# A minibinder against a transposase DDE domain

The binder covered a patch of strands and adjoining loops on a transposase DDE domain-containing protein from Pseudomonadota. This surface mixes hydrophobic side chains with charged ones and exposed backbone. All structures and outcomes here were predicted by computation, and none was checked by experiment.

Target sequence: MKVKIISVHGHGDYDKEYVYLQALEDADIGHYVLADSTYNSNGTISNKVRHTYWFPDGIVKKGSYISLWTKPGENVVDTNSNGQTVHRYFWGLKEAVWNDDGDCAVLLEIGAWQLHRAKGK

Starting binder, a helical design of 93 residues: SEIAEFNSLRKRIVAQLGGEISSETVAQLRSKIKKLERRMAASKSEYVKSQPEILASRIADFEAALKSGDKAKIRKAVNDLVFLAQTILVLLQ

Here is the predicted structure of the unmutated complex.
Amino acid sequence: MKVKIISVHGHGDYDKEYVYLQALEDADIGHYVLADSTYNSNGTISNKVRHTYWFPDGIVKKGSYISLWTKPGENVVDTNSNGQTVHRYFWGLKEAVWNDDGDCAVLLEIGAWQLHRAKGK
Amino acid sequence: SEIAEFNSLRKRIVAQLGGEISSETVAQLRSKIKKLERRMAASKSEYVKSQPEILASRIADFEAALKSGDKAKIRKAVNDLVFLAQTILVLLQ
Repeated sequence: MKVKIISVHGHGDYDKEYVYLQALEDADIGHYVLADSTYNSNGTISNKVRHTYWFPDGIVKKGSYISLWTKPGENVVDTNSNGQTVHRYFWGLKEAVWNDDGDCAVLLEIGAWQLHRAKGK
Repeated sequence: SEIAEFNSLRKRIVAQLGGEISSETVAQLRSKIKKLERRMAASKSEYVKSQPEILASRIADFEAALKSGDKAKIRKAVNDLVFLAQTILVLLQ
């Protein structure tokens, strides 16, 4: 994993919630998917994800931050209150993703993917 | 900072979509992009070497959008161009 989840902020309000991440190495953020999950009764996480965000291709420099906002917005590079670089991404939803205290953010690193067109079925 | 300057130019163009977009603001953006292209050409970074083709595509989209006068196309094109430019600036630092 070249990117880690730091925190989830403002959960339960689509207009204010975001996931905060940091690049541990120079990486293509397009190799990552952010998903929501919830805990099973046995303490494991559910594999039945409902919301996913596959980051568009783009290089993030080691030590840079990434935010994924639930709300609509335009992707931008900006600085946080400490003057550190933040790459801001927007899911574009109008409903909160992390509603319950048992919800969690899951970061998936893509090793490979395959495309198949649904045409002709 | 240069990142902030790009964002300021983007915001000015977006704010002017309801009327006449300032030719001076567009010229300032073009000038900053030209400066960025020269810095990219001097870079040894493998990550930067793939970016000139992508940047040229975003510039072409922006110029076509301006010519069309389509406000939605201009908004999308300037946002995409500035985001890419800012991303490249971070790689160059």

The binder's fourth helix made most of the initial contacts, running from target E74 past the V76–V77 strand to K61 and I59. The first and third helices touched the target on either side. Each round made one mutation in the template, meaning the best design so far, and was judged against it.

## The rim around target D57, D26 and K61

In the opening round, the I54→K variant was predicted to be affinity-enhancing. Binder I54, on the third helix, had no steady contact with the target, whereas the lysine just grazed target D57. A positive charge near this acidic residue may have helped, although so light a contact was thin evidence. K54 entered the template.

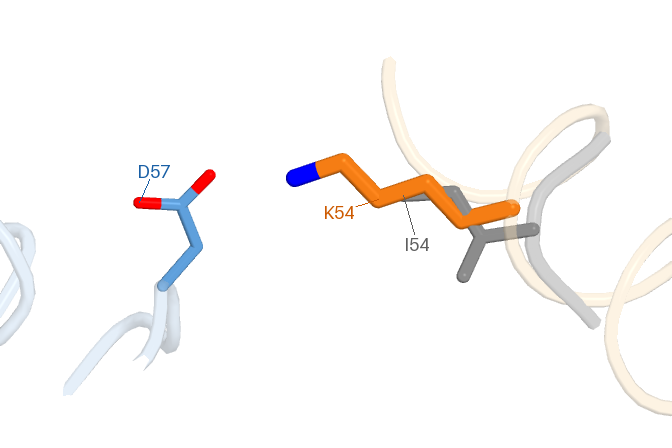
I54→K beside target D57, with the old side chain in gray, the new one in orange and target residues in blue. Each close-up shows one of several predicted models, with close polar atoms joined by dashes; the text counts only contacts that most of the models share.

The modelled outcome of Y47→D was an essentially unchanged complex. The tyrosine, also on the third helix, had rested against target D26 and I59 and hydrogen-bonded to the D26 backbone. Aspartate kept the I59 contact but put a negative charge close to D26. The contacts did not explain why this cost so little, and the template retained Y47.

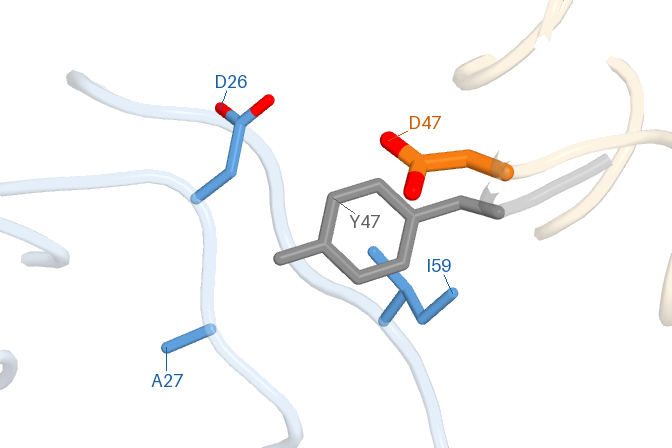
Y47→D with target D26, A27 and I59.

With Q93→Y, the binder's engagement with the target was expected to be preserved. Both versions of this C-terminal residue hydrogen-bonded to target K61 through their own backbone, which probably made the side chain unimportant. Q93 stayed.

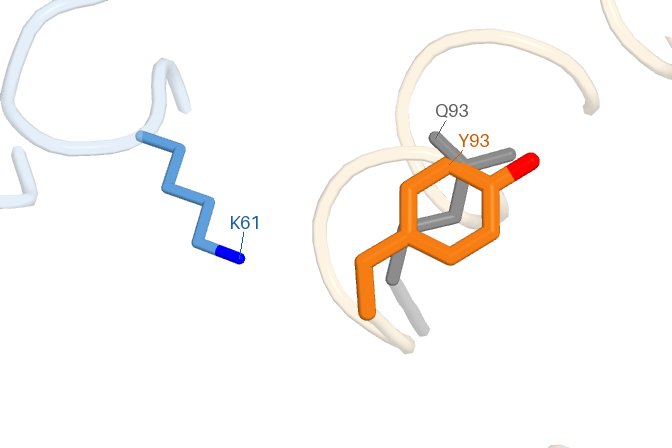
Q93→Y next to target K61.

## The stretch from target E74 to D78

When I3→D was put into the binder, predicted affinity fell sharply. The isoleucine, on the first helix, had lain against target V77, and the variant could not be placed reliably on the target. A carboxylate was plausibly a poor neighbor for both the hydrophobic valine and nearby target D78. The mutation was dropped.

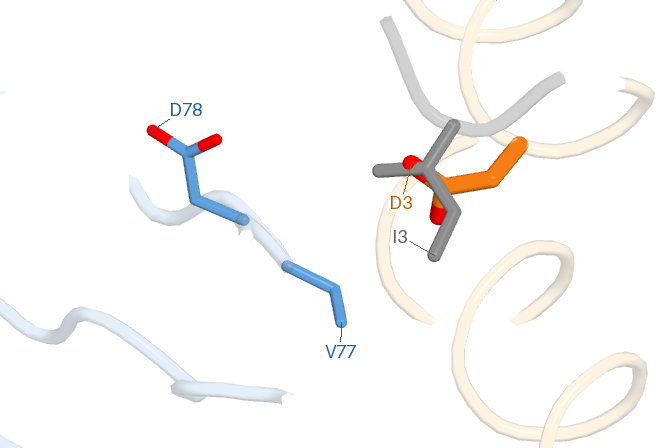
I3→D with target V77 and D78.

The R10→F variant was computed to be affinity-neutral. On the first helix, phenylalanine reached target E74, where arginine had made no lasting contact. Binder R75 also formed a salt bridge with E74, while binder N79 traded its hydrogen bond to E74 for one to the backbone of target N75. These changes may have cancelled out, and R10 was kept.

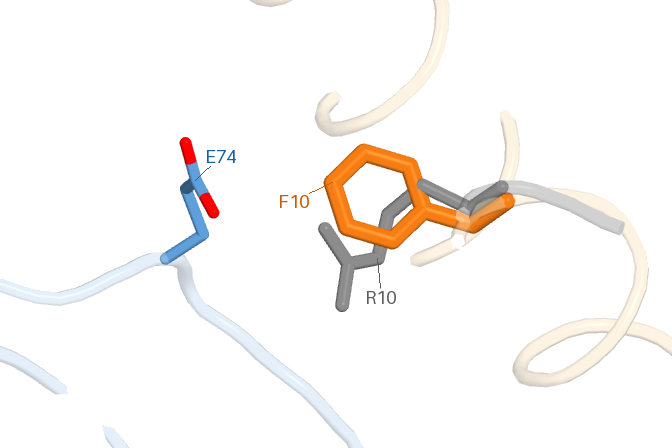
R10→F near target E74.

N79→E was predicted to destabilize the complex severely. The asparagine, on the fourth helix, had nestled against target E74 and hydrogen-bonded to it, but with glutamate no dependable binding arrangement emerged. Replacing an amide that can donate hydrogen bonds with a second acid probably created repulsion. N79 remained.

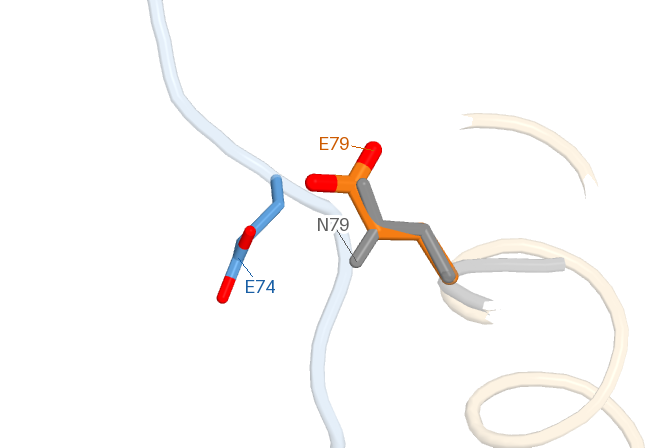
N79→E opposite target E74.

If the binder took on I3→N, the model suggested, its engagement would stay about the same. Asparagine only brushed target V77, where isoleucine had sat firmly. Since asparagine is nearly the size of aspartate, the earlier loss at this position seemed to stem from charge more than from reduced packing. The template kept I3.

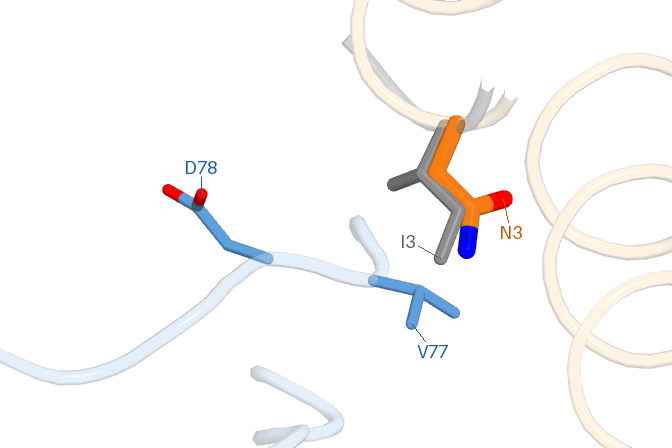
I3→N with target V77 and D78.

## The patch at target D26 and I59

With Y47→L in the binder, computed affinity rose. Leucine maintained the contacts with target D26 and I59 but gave up the tyrosine's hydrogen bond to the D26 backbone. That bond thus appeared dispensable, as the aspartate variant had suggested, and leucine may simply have fitted the patch better than the ring. L47 joined K54 in the template.

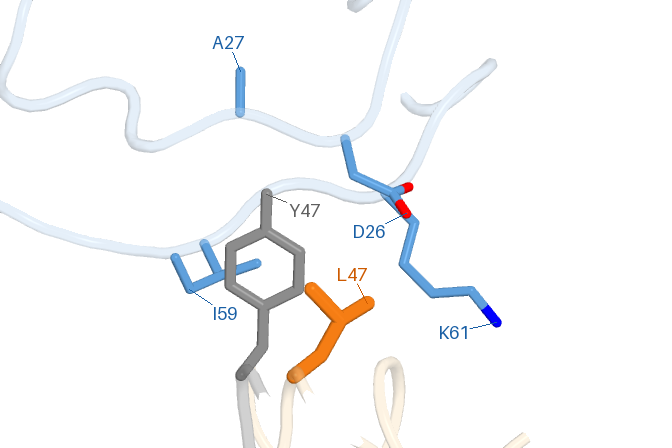
Y47→L among target D26, A27, I59 and K61.

The L47→V variant was modelled as affinity-reducing. Valine still touched target I59 but no longer reached D26, and binder L91 lost a contact with target K61. Being hydrophobic was apparently not enough to match leucine, whose extra length may have let it span the patch. L47 was retained.

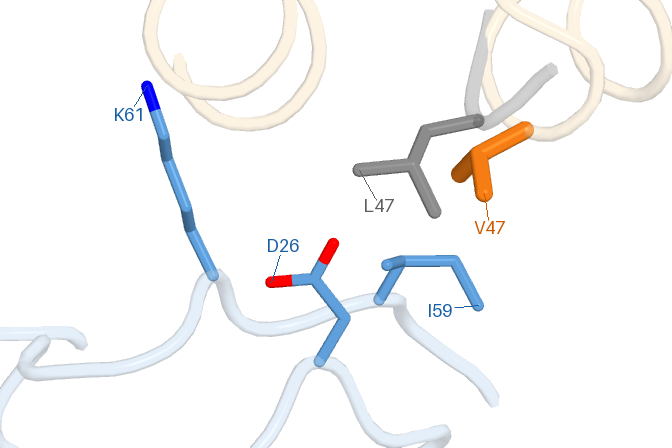
L47→V with target D26, I59 and K61.

## The first helix and positions away from the target

The predicted outcome of I3→L was a more stable complex. Both isomers leaned on target V77, so the contacts alone did not account for the gain. Leucine's different branching may have fitted better, or its greater preference for helices may have steadied the binder. L3 was carried forward alongside L47 and K54.

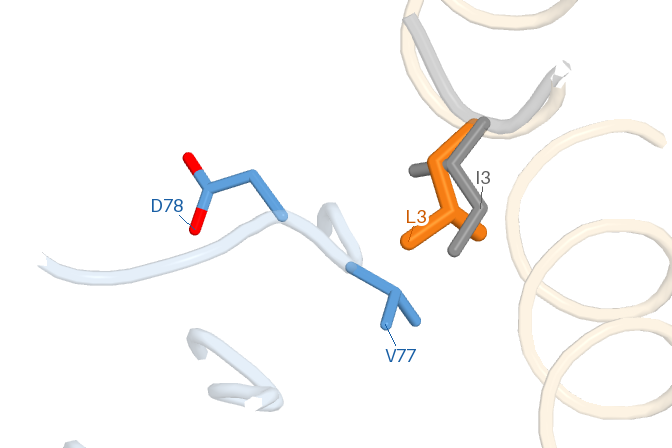
I3→L with target V77 and D78.

After G18→S, engagement with the target was expected to hold. This position lay in a binder loop, where neither glycine nor serine contacted the target consistently. The added hydroxyl had no evident partner across the interface, and G18 stayed.

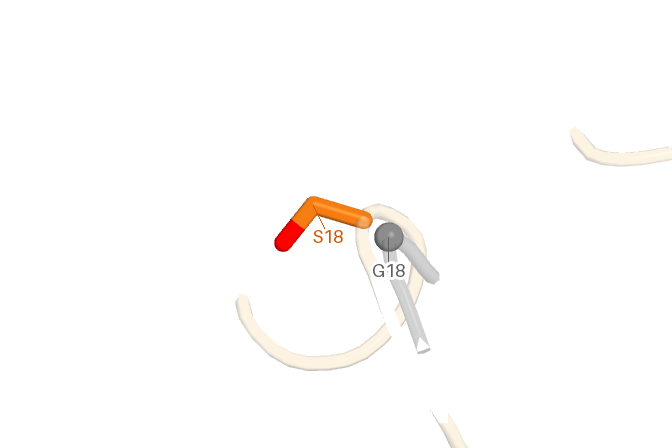
G18→S, with no target residue close enough to be drawn.

When A27→G was put into the binder's second helix, modelled affinity was about the same. Neither residue had a steady contact with the target. Glycine tends to weaken helices, but no such cost was apparent here. The template kept its alanine.

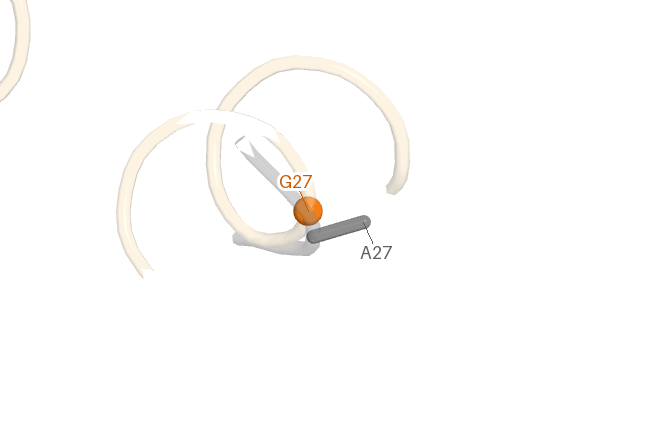
Binder A27→G, with no target residue near enough to be shown.

## The face of the fourth helix

The Q86→L variant was predicted to be strongly affinity-reducing. Glutamine had both lain against target V77 and hydrogen-bonded to its backbone. Leucine kept the packing but could not make the bond, and binder L3 lost its own contact with V77. Both losses may have contributed, and the mutation was discarded.

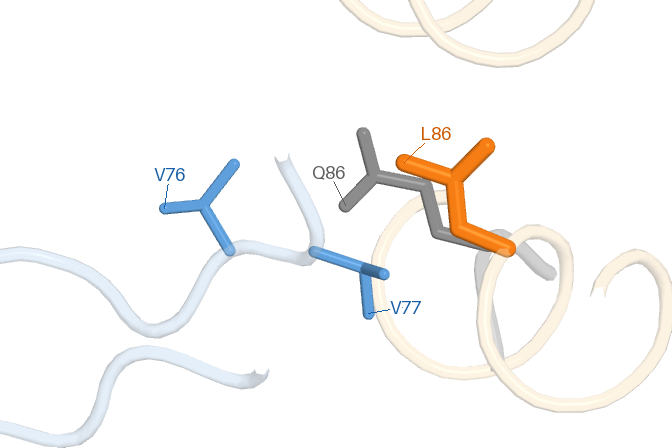
Q86→L beside target V76 and V77.

F83→L greatly destabilized the modelled complex. The phenylalanine ring had spread across target N75, V76, V77 and Y89, whereas leucine reached only N75 and V76. This central site seemed to need the breadth of the ring, which a smaller hydrophobic side chain could not supply. F83 stayed.

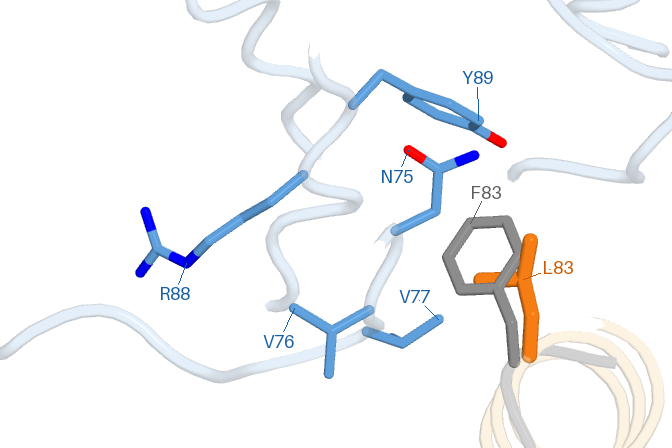
F83→L with target N75, V76, V77, R88 and Y89.

If the binder took on F83→E, its engagement was expected to be badly impaired. The model found no convincing way to seat this variant on the target. Glutamate removed the ring and brought a charge to a largely nonpolar site, which nearby target R88 apparently could not offset. The template again kept F83.

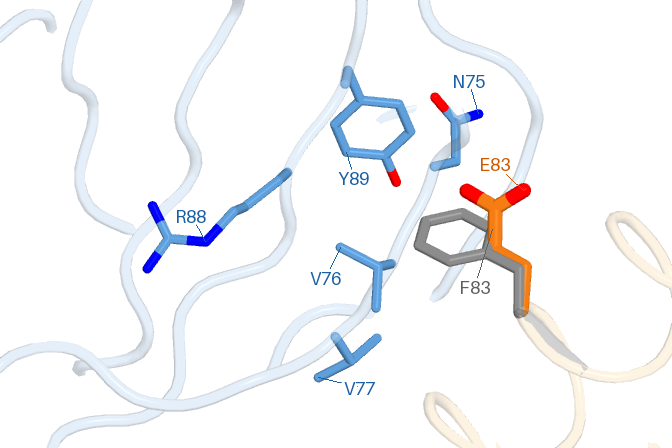
F83→E laid onto the earlier design's pose, with target N75, V76, V77, R88 and Y89.

With L91→M in the binder, predicted affinity dropped steeply. Leucine had touched both target I59 and K61, while methionine touched only I59. The branched, less flexible leucine may have filled this space more snugly, though the lost contact seemed modest for so large an effect. L91 was retained.

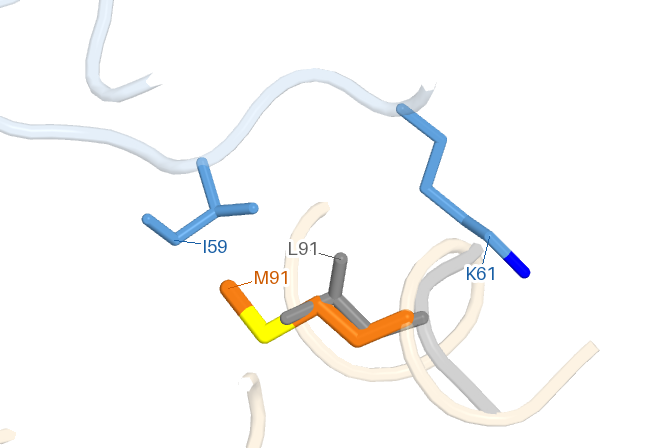
L91→M with target I59 and K61.

The Q86→D variant was computed to weaken binding greatly. Aspartate stayed against target V77 but lost the hydrogen bond to its backbone, and a new bond from binder N7 to that backbone did not make up the difference. Shorter and negatively charged, aspartate was probably a poor stand-in for the amide. It was not adopted.

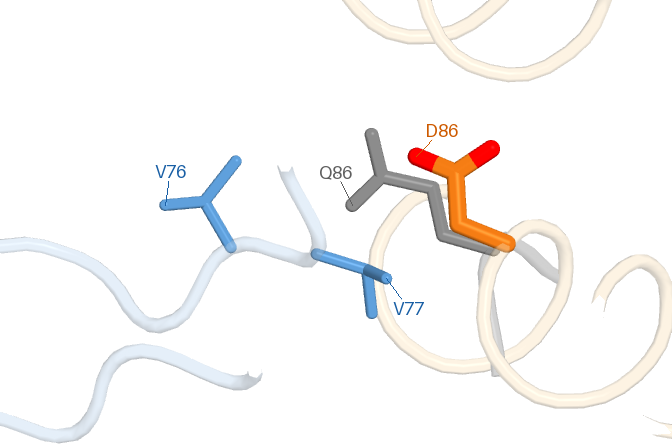
Q86→D beside target V76 and V77.

The predicted outcome of Q86→K was a much less stable complex. Lysine preserved both the packing on target V77 and the hydrogen bond to its backbone, but contacts shifted elsewhere. Binder L47 gained a contact with target A27, binder Q51 met target I59, and binder K54 formed a salt bridge with target D28. Meanwhile, binder L3 came away from target V77, and binder N79 stopped packing against target E74.

The longer, charged side chain may have tilted the binder toward its third helix. Taken together, the substitutions at position 86 suggested that glutamine's size and neutral polarity mattered along with its hydrogen bond. Q86 remained.

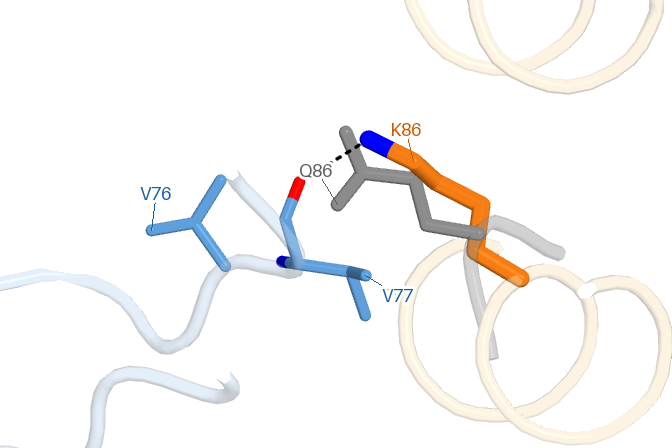
Q86→K beside target V76 and V77.

## The complete interface

The best design carried I3→L, Y47→L and I54→K. It was predicted to bind far better than the starting design, and its interface was modelled with confidence.

Final binder: SELAEFNSLRKRIVAQLGGEISSETVAQLRSKIKKLERRMAASKSELVKSQPEKLASRIADFEAALKSGDKAKIRKAVNDLVFLAQTILVLLQ

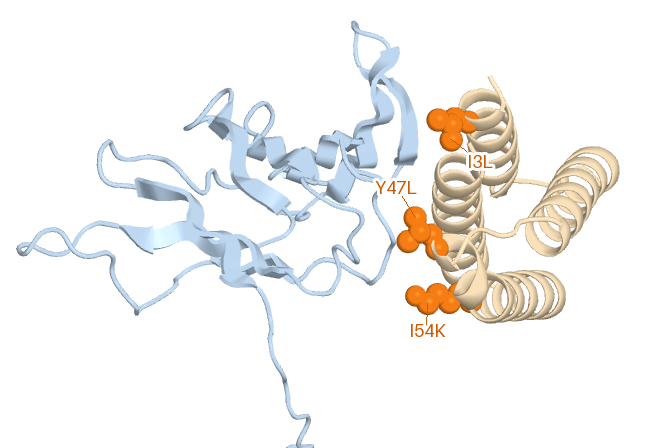
The whole final complex, with the target in pale blue, the binder in pale orange and side chains that differ from the start as orange spheres.

The predictions favored an interface carried by the binder's fourth helix. It called for a broad aromatic ring at F83, over target N75, V76, V77 and Y89, and for neutral amides at Q86 and N79, facing the target's V77 backbone and E74. Binder L91 was preferred to methionine against target I59 and K61. Binder V90, against target K61 and T85, was never varied, and position 93 appeared to contribute through its backbone.

On the flanks, the predictions favored leucine at binder position 3, against target V77, and at position 47, across target D26 and I59. Lysine was preferred to isoleucine at position 54, near the acidic rim. They argued against acidic residues at binder positions 3, 79, 83 and 86, against shortening F83 or L47, and against exchanging Q86 for a hydrophobic or positively charged side chain.